# Fitting a minibinder to a Shewanellaceae recombinase

How does a small protein grip a surface where oily side chains lie among charged ones? This site on a Shewanellaceae recombinase poses that problem: covering nonpolar groups is favorable, but burying unpaired charges is costly.

Target: MIEEELTEQQLENLKEENDSLLKEFEEWLLATGLKQTTVNTHVSNVEFFVNDYLLAYDGVRPEDGIDEISYFMGSWFIRKALWASIGSLKSNAASFKKFYTFLYEKGLIGSEDLETLKQTIKLGMTDWLDELEDCDSLSDDFF

Starting binder, 66 residues: MRSYSREELRTLAEKIWRRYDPDDPDPFAMPGGGFIDSEEVRRIRATYSEPEAIERLIEALAEAAQ

Predicted starting complex, target first:
Amino acid sequence: MIEEELTEQQLENLKEENDSLLKEFEEWLLATGLKQTTVNTHVSNVEFFVNDYLLAYDGVRPEDGIDEISYFMGSWFIRKALWASIGSLKSNAASFKKFYTFLYEKGLIGSEDLETLKQTIKLGMTDWLDELEDCDSLSDDFF
Amino acid sequence: MRSYSREELRTLAEKIWRRYDPDDPDPFAMPGGGFIDSEEVRRIRATYSEPEAIERLIEALAEAAQ
């Protein structure tokens, strides 16, 4: 399906579902004992991924988003998020692991999916950090 | 109302300048929400030299933050 085939109403319905899921995720995070500021960071990181990337481009549901993680982390986020940094990539990684654990506990994904998410992050992080360095034009600023 | 200092906006503008790719149509995302259209960045880069383009990007970012 190409992006222009989803109606505005279908996108609005998916957004409402995502926002409801994010509220549940926030409550789940708080129940684990995290400070509110830490919870806000995790929710914000996941909201950006599910609403501003998955939904915005192809209308992909969060539970179907694991295959999109590598391109998001390694290309799109680095190129387009103005706060992209070593810290925010690591923060995203932590947030996505928590979110997909939450989805697993809700029964929305299986254990193989959760393991795939974890391995994608583990195996990709070095390359993503290298790509961030290249995008920041550090080679142009020779020290 | 602006939520960013001018120095913060300069940091963002300089990032846009370094990361701009004419073949990438996707907008830039701001940390507190909001987007800057890549077409607007293209127009600024085409109109102004780098020092002035940075100042114009700062102004565009301030507007997008509102």

Every structure and outcome here comes from computation, with no experimental check. Each step edits the template, the best binder so far.

## Step 1: R to K at position 18, R to M at 19, F to K at 35

Q: Helix residue R18 has no steady partner, while R19 hydrogen-bonds to the target's I78 and A81 backbone and pairs with its D136. Strand residue F35 rests against target D52. What happens when all three change?

A: Predicted affinity falls. K18 stays unengaged, M19 meets target R79 and C135, and K35 pairs with target D52. These contacts may not repay those lost.

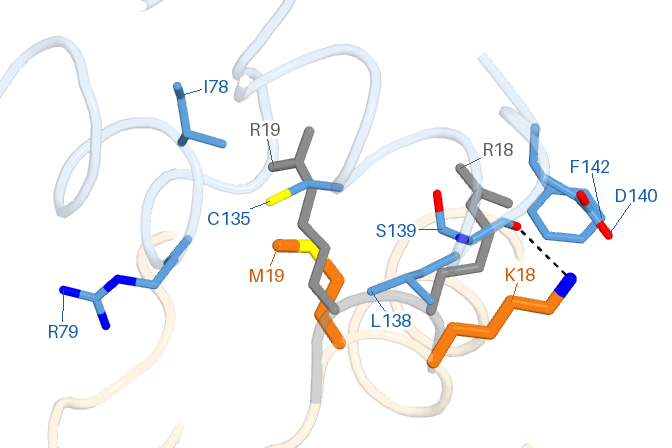
Edits to M19 and K18 near target R79 and C135, with old side chains gray, new ones orange and target residues blue. Each close-up shows one of several predicted models, with close polar atoms joined by dashes; a bond that most other predictions lack is treated as absent in the text.

## Step 2: P to M at position 27

Q: Loop residue P27 only grazes target Y57 and K80. How does methionine compare?

A: It underperforms badly in silico, with no reliable binding arrangement. Proline's rigid ring may shape this loop.

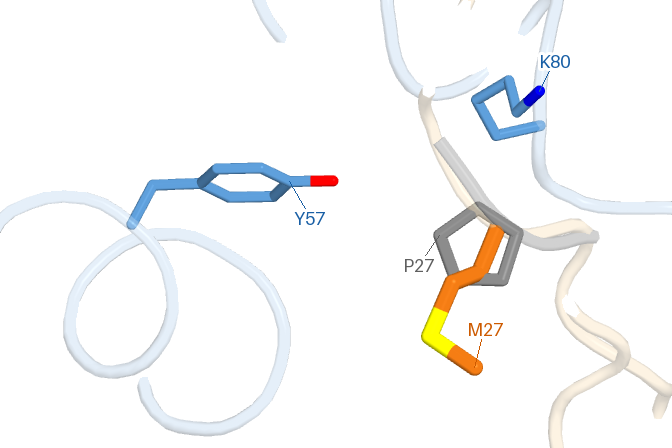
P to M at position 27, near target Y57 and K80.

## Step 3: R to E at position 19, P to W at 31

Q: R19 pairs with target D136, and loop residue P31 lies against target W83. What do reversed charge and added bulk do?

A: Predicted affinity falls sharply, and the binder's placement becomes uncertain. Repulsion from target D136 or crowding at W83 could be responsible.

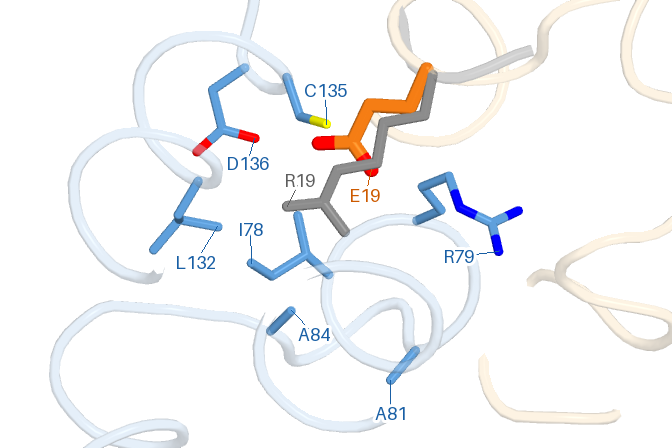
R to E at position 19, overlaid on the template's pose near target I78, A81 and D136.

## Step 4: D to R at position 24, F to Y at 28, P to E at 31

Q: Loop residue D24 pairs with target R79 and K80, strand residue F28 covers target K80 and L82, and P31 meets target W83. How do these replacements fare?

A: The variant is expected to be a much weaker binder, with no dependable pose. Like-charge repulsion or polar groups on oily surfaces may contribute.

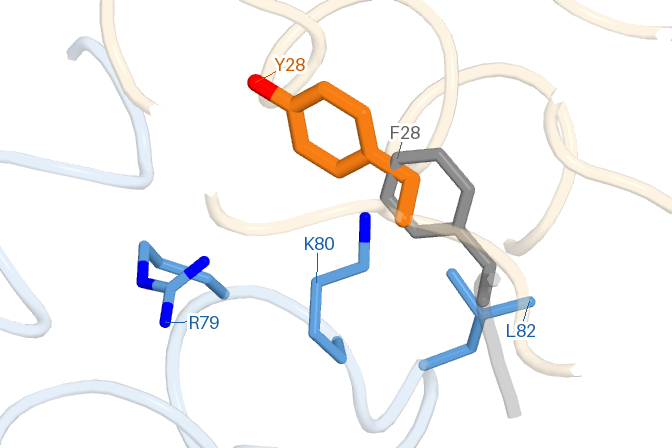
F to Y at position 28, overlaid on the template's pose near target R79, K80 and L82.

## Step 5: L to Q at position 12, R to Q at 19, P to E at 27

Q: Helix residue L12 contacts target L82, R19 engages target backbone and D136, and P27 skims target Y57 and K80. What follows from two amides and an acid?

A: The edits are predicted to destabilize the complex severely, leaving its geometry unresolved. Given step 2, losing proline might suffice.

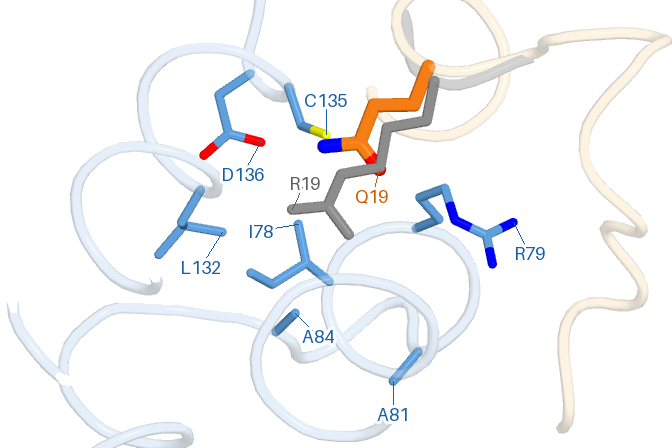
R to Q at position 19, overlaid on the template's pose near target I78, A81 and D136.

## Step 6: I to W at position 16, D to I at 26, P to D at 27

Q: Helix residue I16 touches target L82. Loop residue D26 hydrogen-bonds to target Y57, W76 and K80, beside the lightly engaged P27. How does this combination compare?

A: It underperforms heavily in silico and cannot be placed with confidence. Isoleucine cannot make side-chain hydrogen bonds, though any of the edits could be costly.

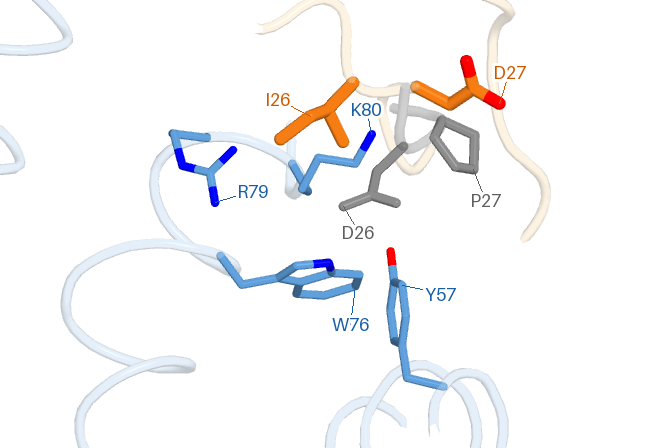
Edits to I26 and D27 near target Y57, W76 and K80.

## Step 7: P to D at position 27

Q: P27 brushes target Y57 and K80. What does aspartate do alone?

A: Predicted affinity falls steeply. D27 still grazes target K80, so contacts explain little. With methionine also poor, proline's backbone constraint is probably what matters.

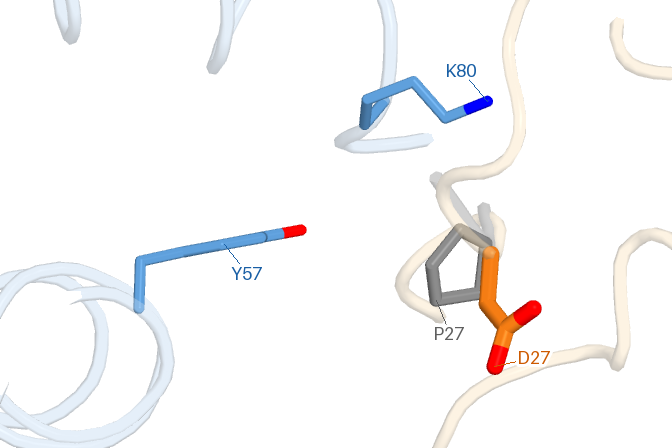
P to D at position 27, near target Y57 and K80.

## Step 8: F to W at position 35

Q: F35 leans on target D52. What does a larger ring do?

A: It outperforms the template in silico and is carried forward. W35 keeps that contact and reaches target F48, probably burying more nonpolar surface.

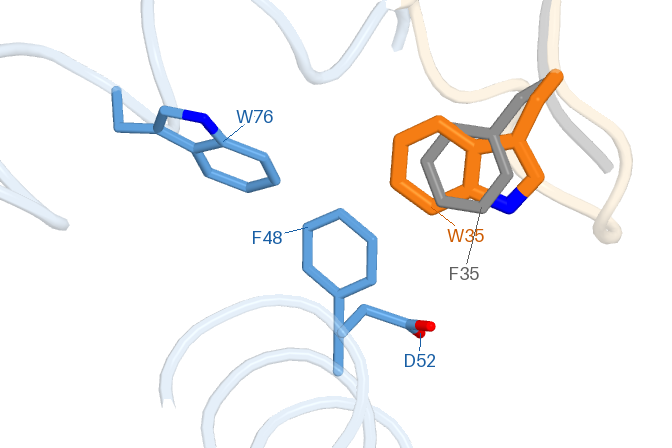
F to W at position 35, near target F48, D52 and W76.

## Step 9: L to A at position 12

Q: L12 sits against target L82. What if it shrinks to alanine?

A: A far weaker binder is expected. A12 scarcely reaches target L82, suggesting that leucine's length completes the hydrophobic packing.

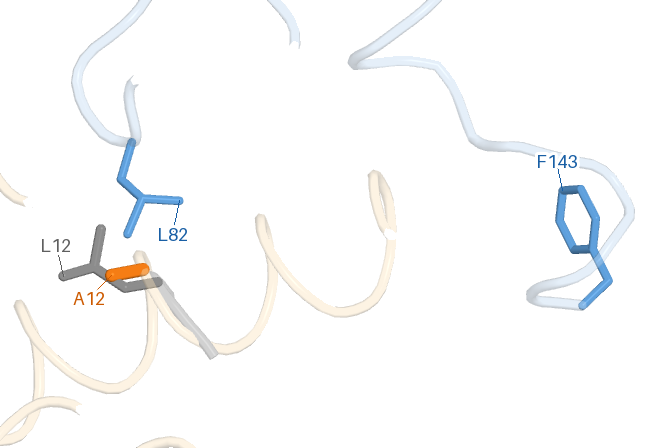
L to A at position 12, near target L82 and F143.

## Step 10: M to L at position 30, E to R at 50, L to V at 61

Q: Strand residue M30 skims target L82 and W83. In the third helix, E50 has no steady partner and L61 grazes target L82. What is the joint effect?

A: Predicted affinity rises, and all three edits enter the template. R50 forms a salt bridge with target D141, L30 keeps its light contacts, V61 has no steady ones, and D26 regains a hydrogen bond to target W76. The salt bridge may help, but no edit is isolated.

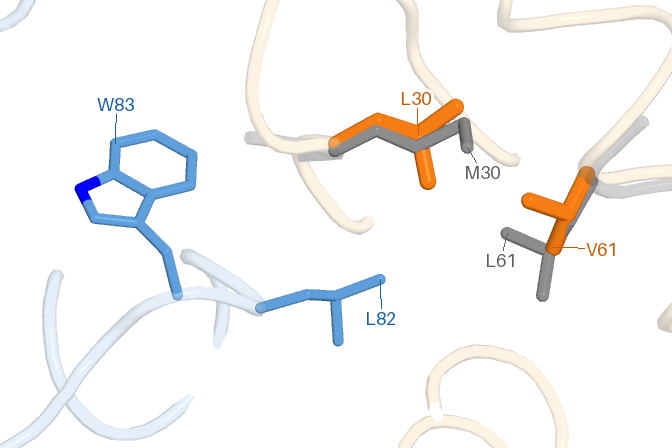
Edits to L30 and V61, with target L82 and W83.

## Step 11: F to I at position 28, W to F at 35

Q: F28 covers target K80 and L82, while W35 now spans target F48, D52 and W76. How do smaller side chains fare?

A: They are predicted to destabilize the complex greatly. I28 keeps only target L82, F35 only target D52, and D26 loses its bond to target W76. Reduced packing is a likely cause.

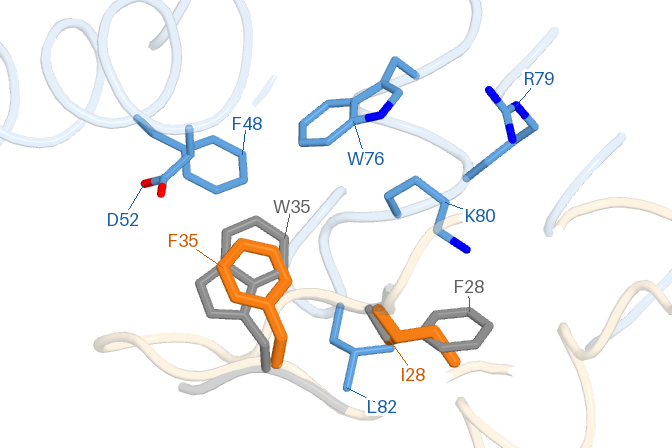
Edits to F35 and I28 near target F48, D52, K80 and L82.

## Step 12: I to F at position 16, R to L at 19

Q: I16 meets target L82, while R19 bonds to the target's I78 backbone and D136. What does this nonpolar pair do?

A: Predicted affinity falls a long way. F16 retains target L82, L19 makes only glancing contacts, and D26 loses its bond to target Y57. Either ring bulk or lost polar contacts could explain this.

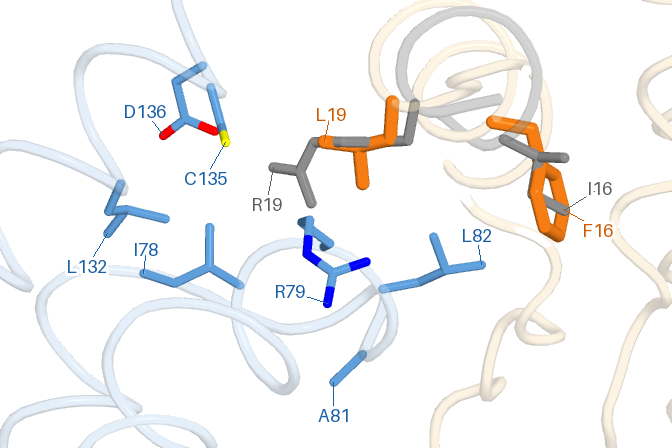
Edits to L19 and F16 near target I78, L82 and D136.

## Step 13: R to A at position 2, S to N at 3, W to Y at 17

Q: Loop residues R2 and S3 lack steady partners, and helix residue W17 brushes target D141. What comes of replacing them?

A: Predicted affinity is about level, and the template stays. None of the new residues steadily contacts the target, which probably explains why.

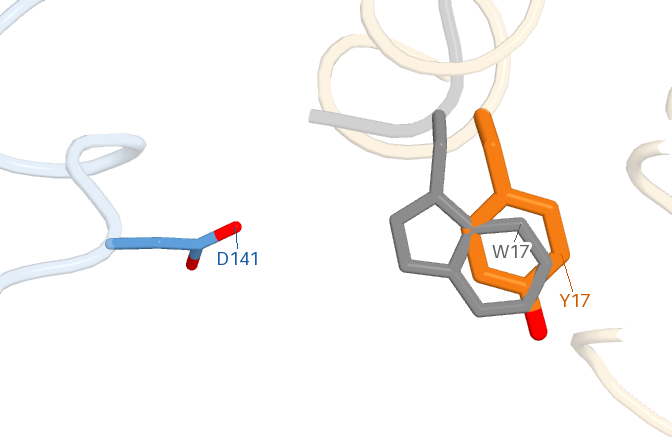
W to Y at position 17, near target D141.

## Step 14: T to V at position 11

Q: Helix residue T11 makes no lasting target contact. What if methyl replaces its hydroxyl?

A: The variant roughly ties in silico and is not kept. V11 is likewise unengaged.

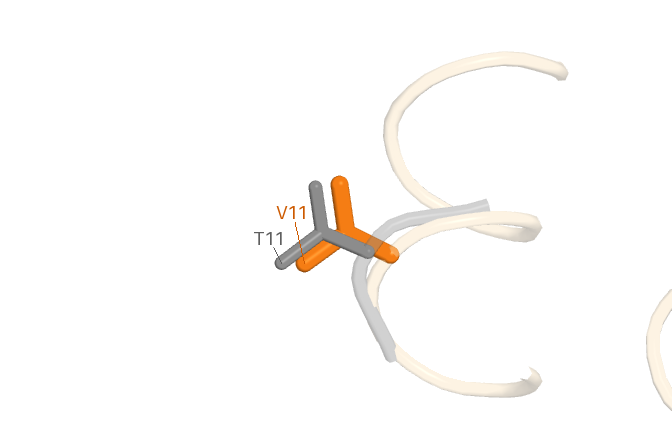
T to V at position 11, with no target residue close enough to draw.

## Step 15: Y to F at position 4, R to I at 19

Q: Loop residue Y4 has no steady partner, while R19 holds the target's I78 backbone and D136. What happens without their polar groups?

A: The variant is expected to be a stronger binder and becomes the template. F4 meets target F143, I19 nestles against target C135 and D136, and binder R18 takes over the D136 salt bridge. That handover may permit new packing while keeping the charge paired, though neither edit is tested alone.

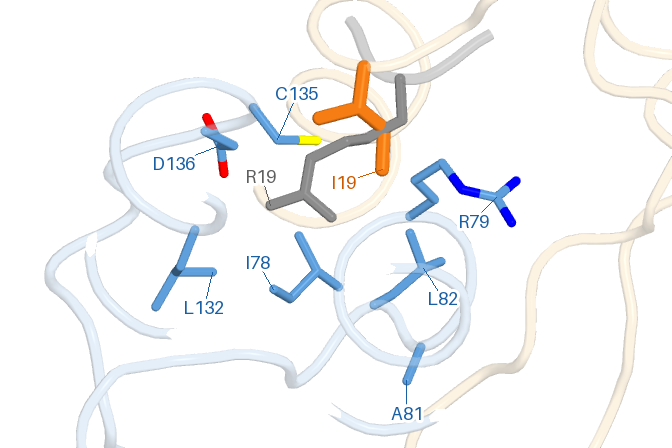
R to I at position 19, near target C135 and D136.

## Step 16: D to W at position 24

Q: D24 forms salt bridges with target R79 and K80. How does tryptophan compare?

A: Predicted affinity barely moves, so the template stands. W24 lies against target Y71, S75, W76 and R79 and makes a backbone hydrogen bond to target K80. This may offset losing the salt bridges and D26's bond to target W76.

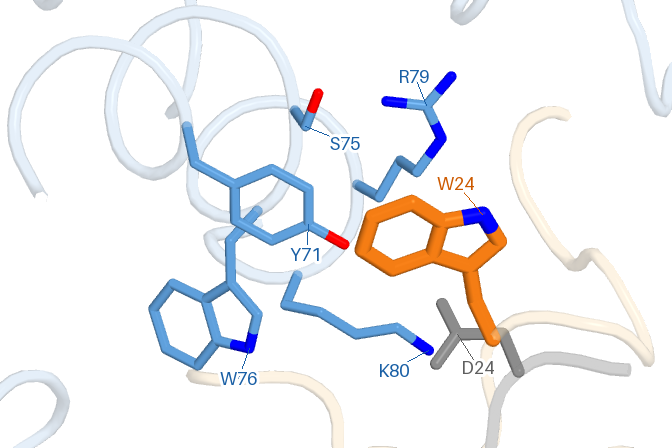
D to W at position 24, near target Y71, S75, W76 and R79.

## The final design

The best design comes from step 15 and retains the edits of steps 8 and 10. It far outperforms the start in silico, with a confidently predicted interface.

Final binder: MRSFSREELRTLAEKIWRIYDPDDPDPFALPGGGWIDSEEVRRIRATYSRPEAIERLIEAVAEAAQ

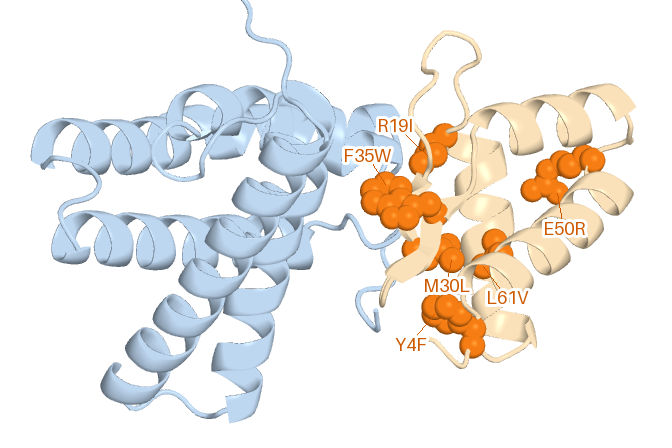
The final complex, with target pale blue, binder pale orange and side chains that differ from the start as orange spheres.

## What this target wants

The predictions favor surrounding target L82 with substantial nonpolar side chains, here binder L12, I16 and F28. Binder K15 and A29 hydrogen-bond to the target backbone, while P31 covers target W83. The binder's loop suits a hydrogen-bonding aspartate at 26 and proline at 27, with aspartate or tryptophan at 24.

They also favor tryptophan at 35, against target F48, D52 and W76. Nonpolar F4 and I19, and arginines at 18 and 50 facing target D136 and D141, have support only in combinations.

The clearest things to avoid are replacing P27 and shortening L12. Shrinking positions 28 and 35 together is also predicted to be costly.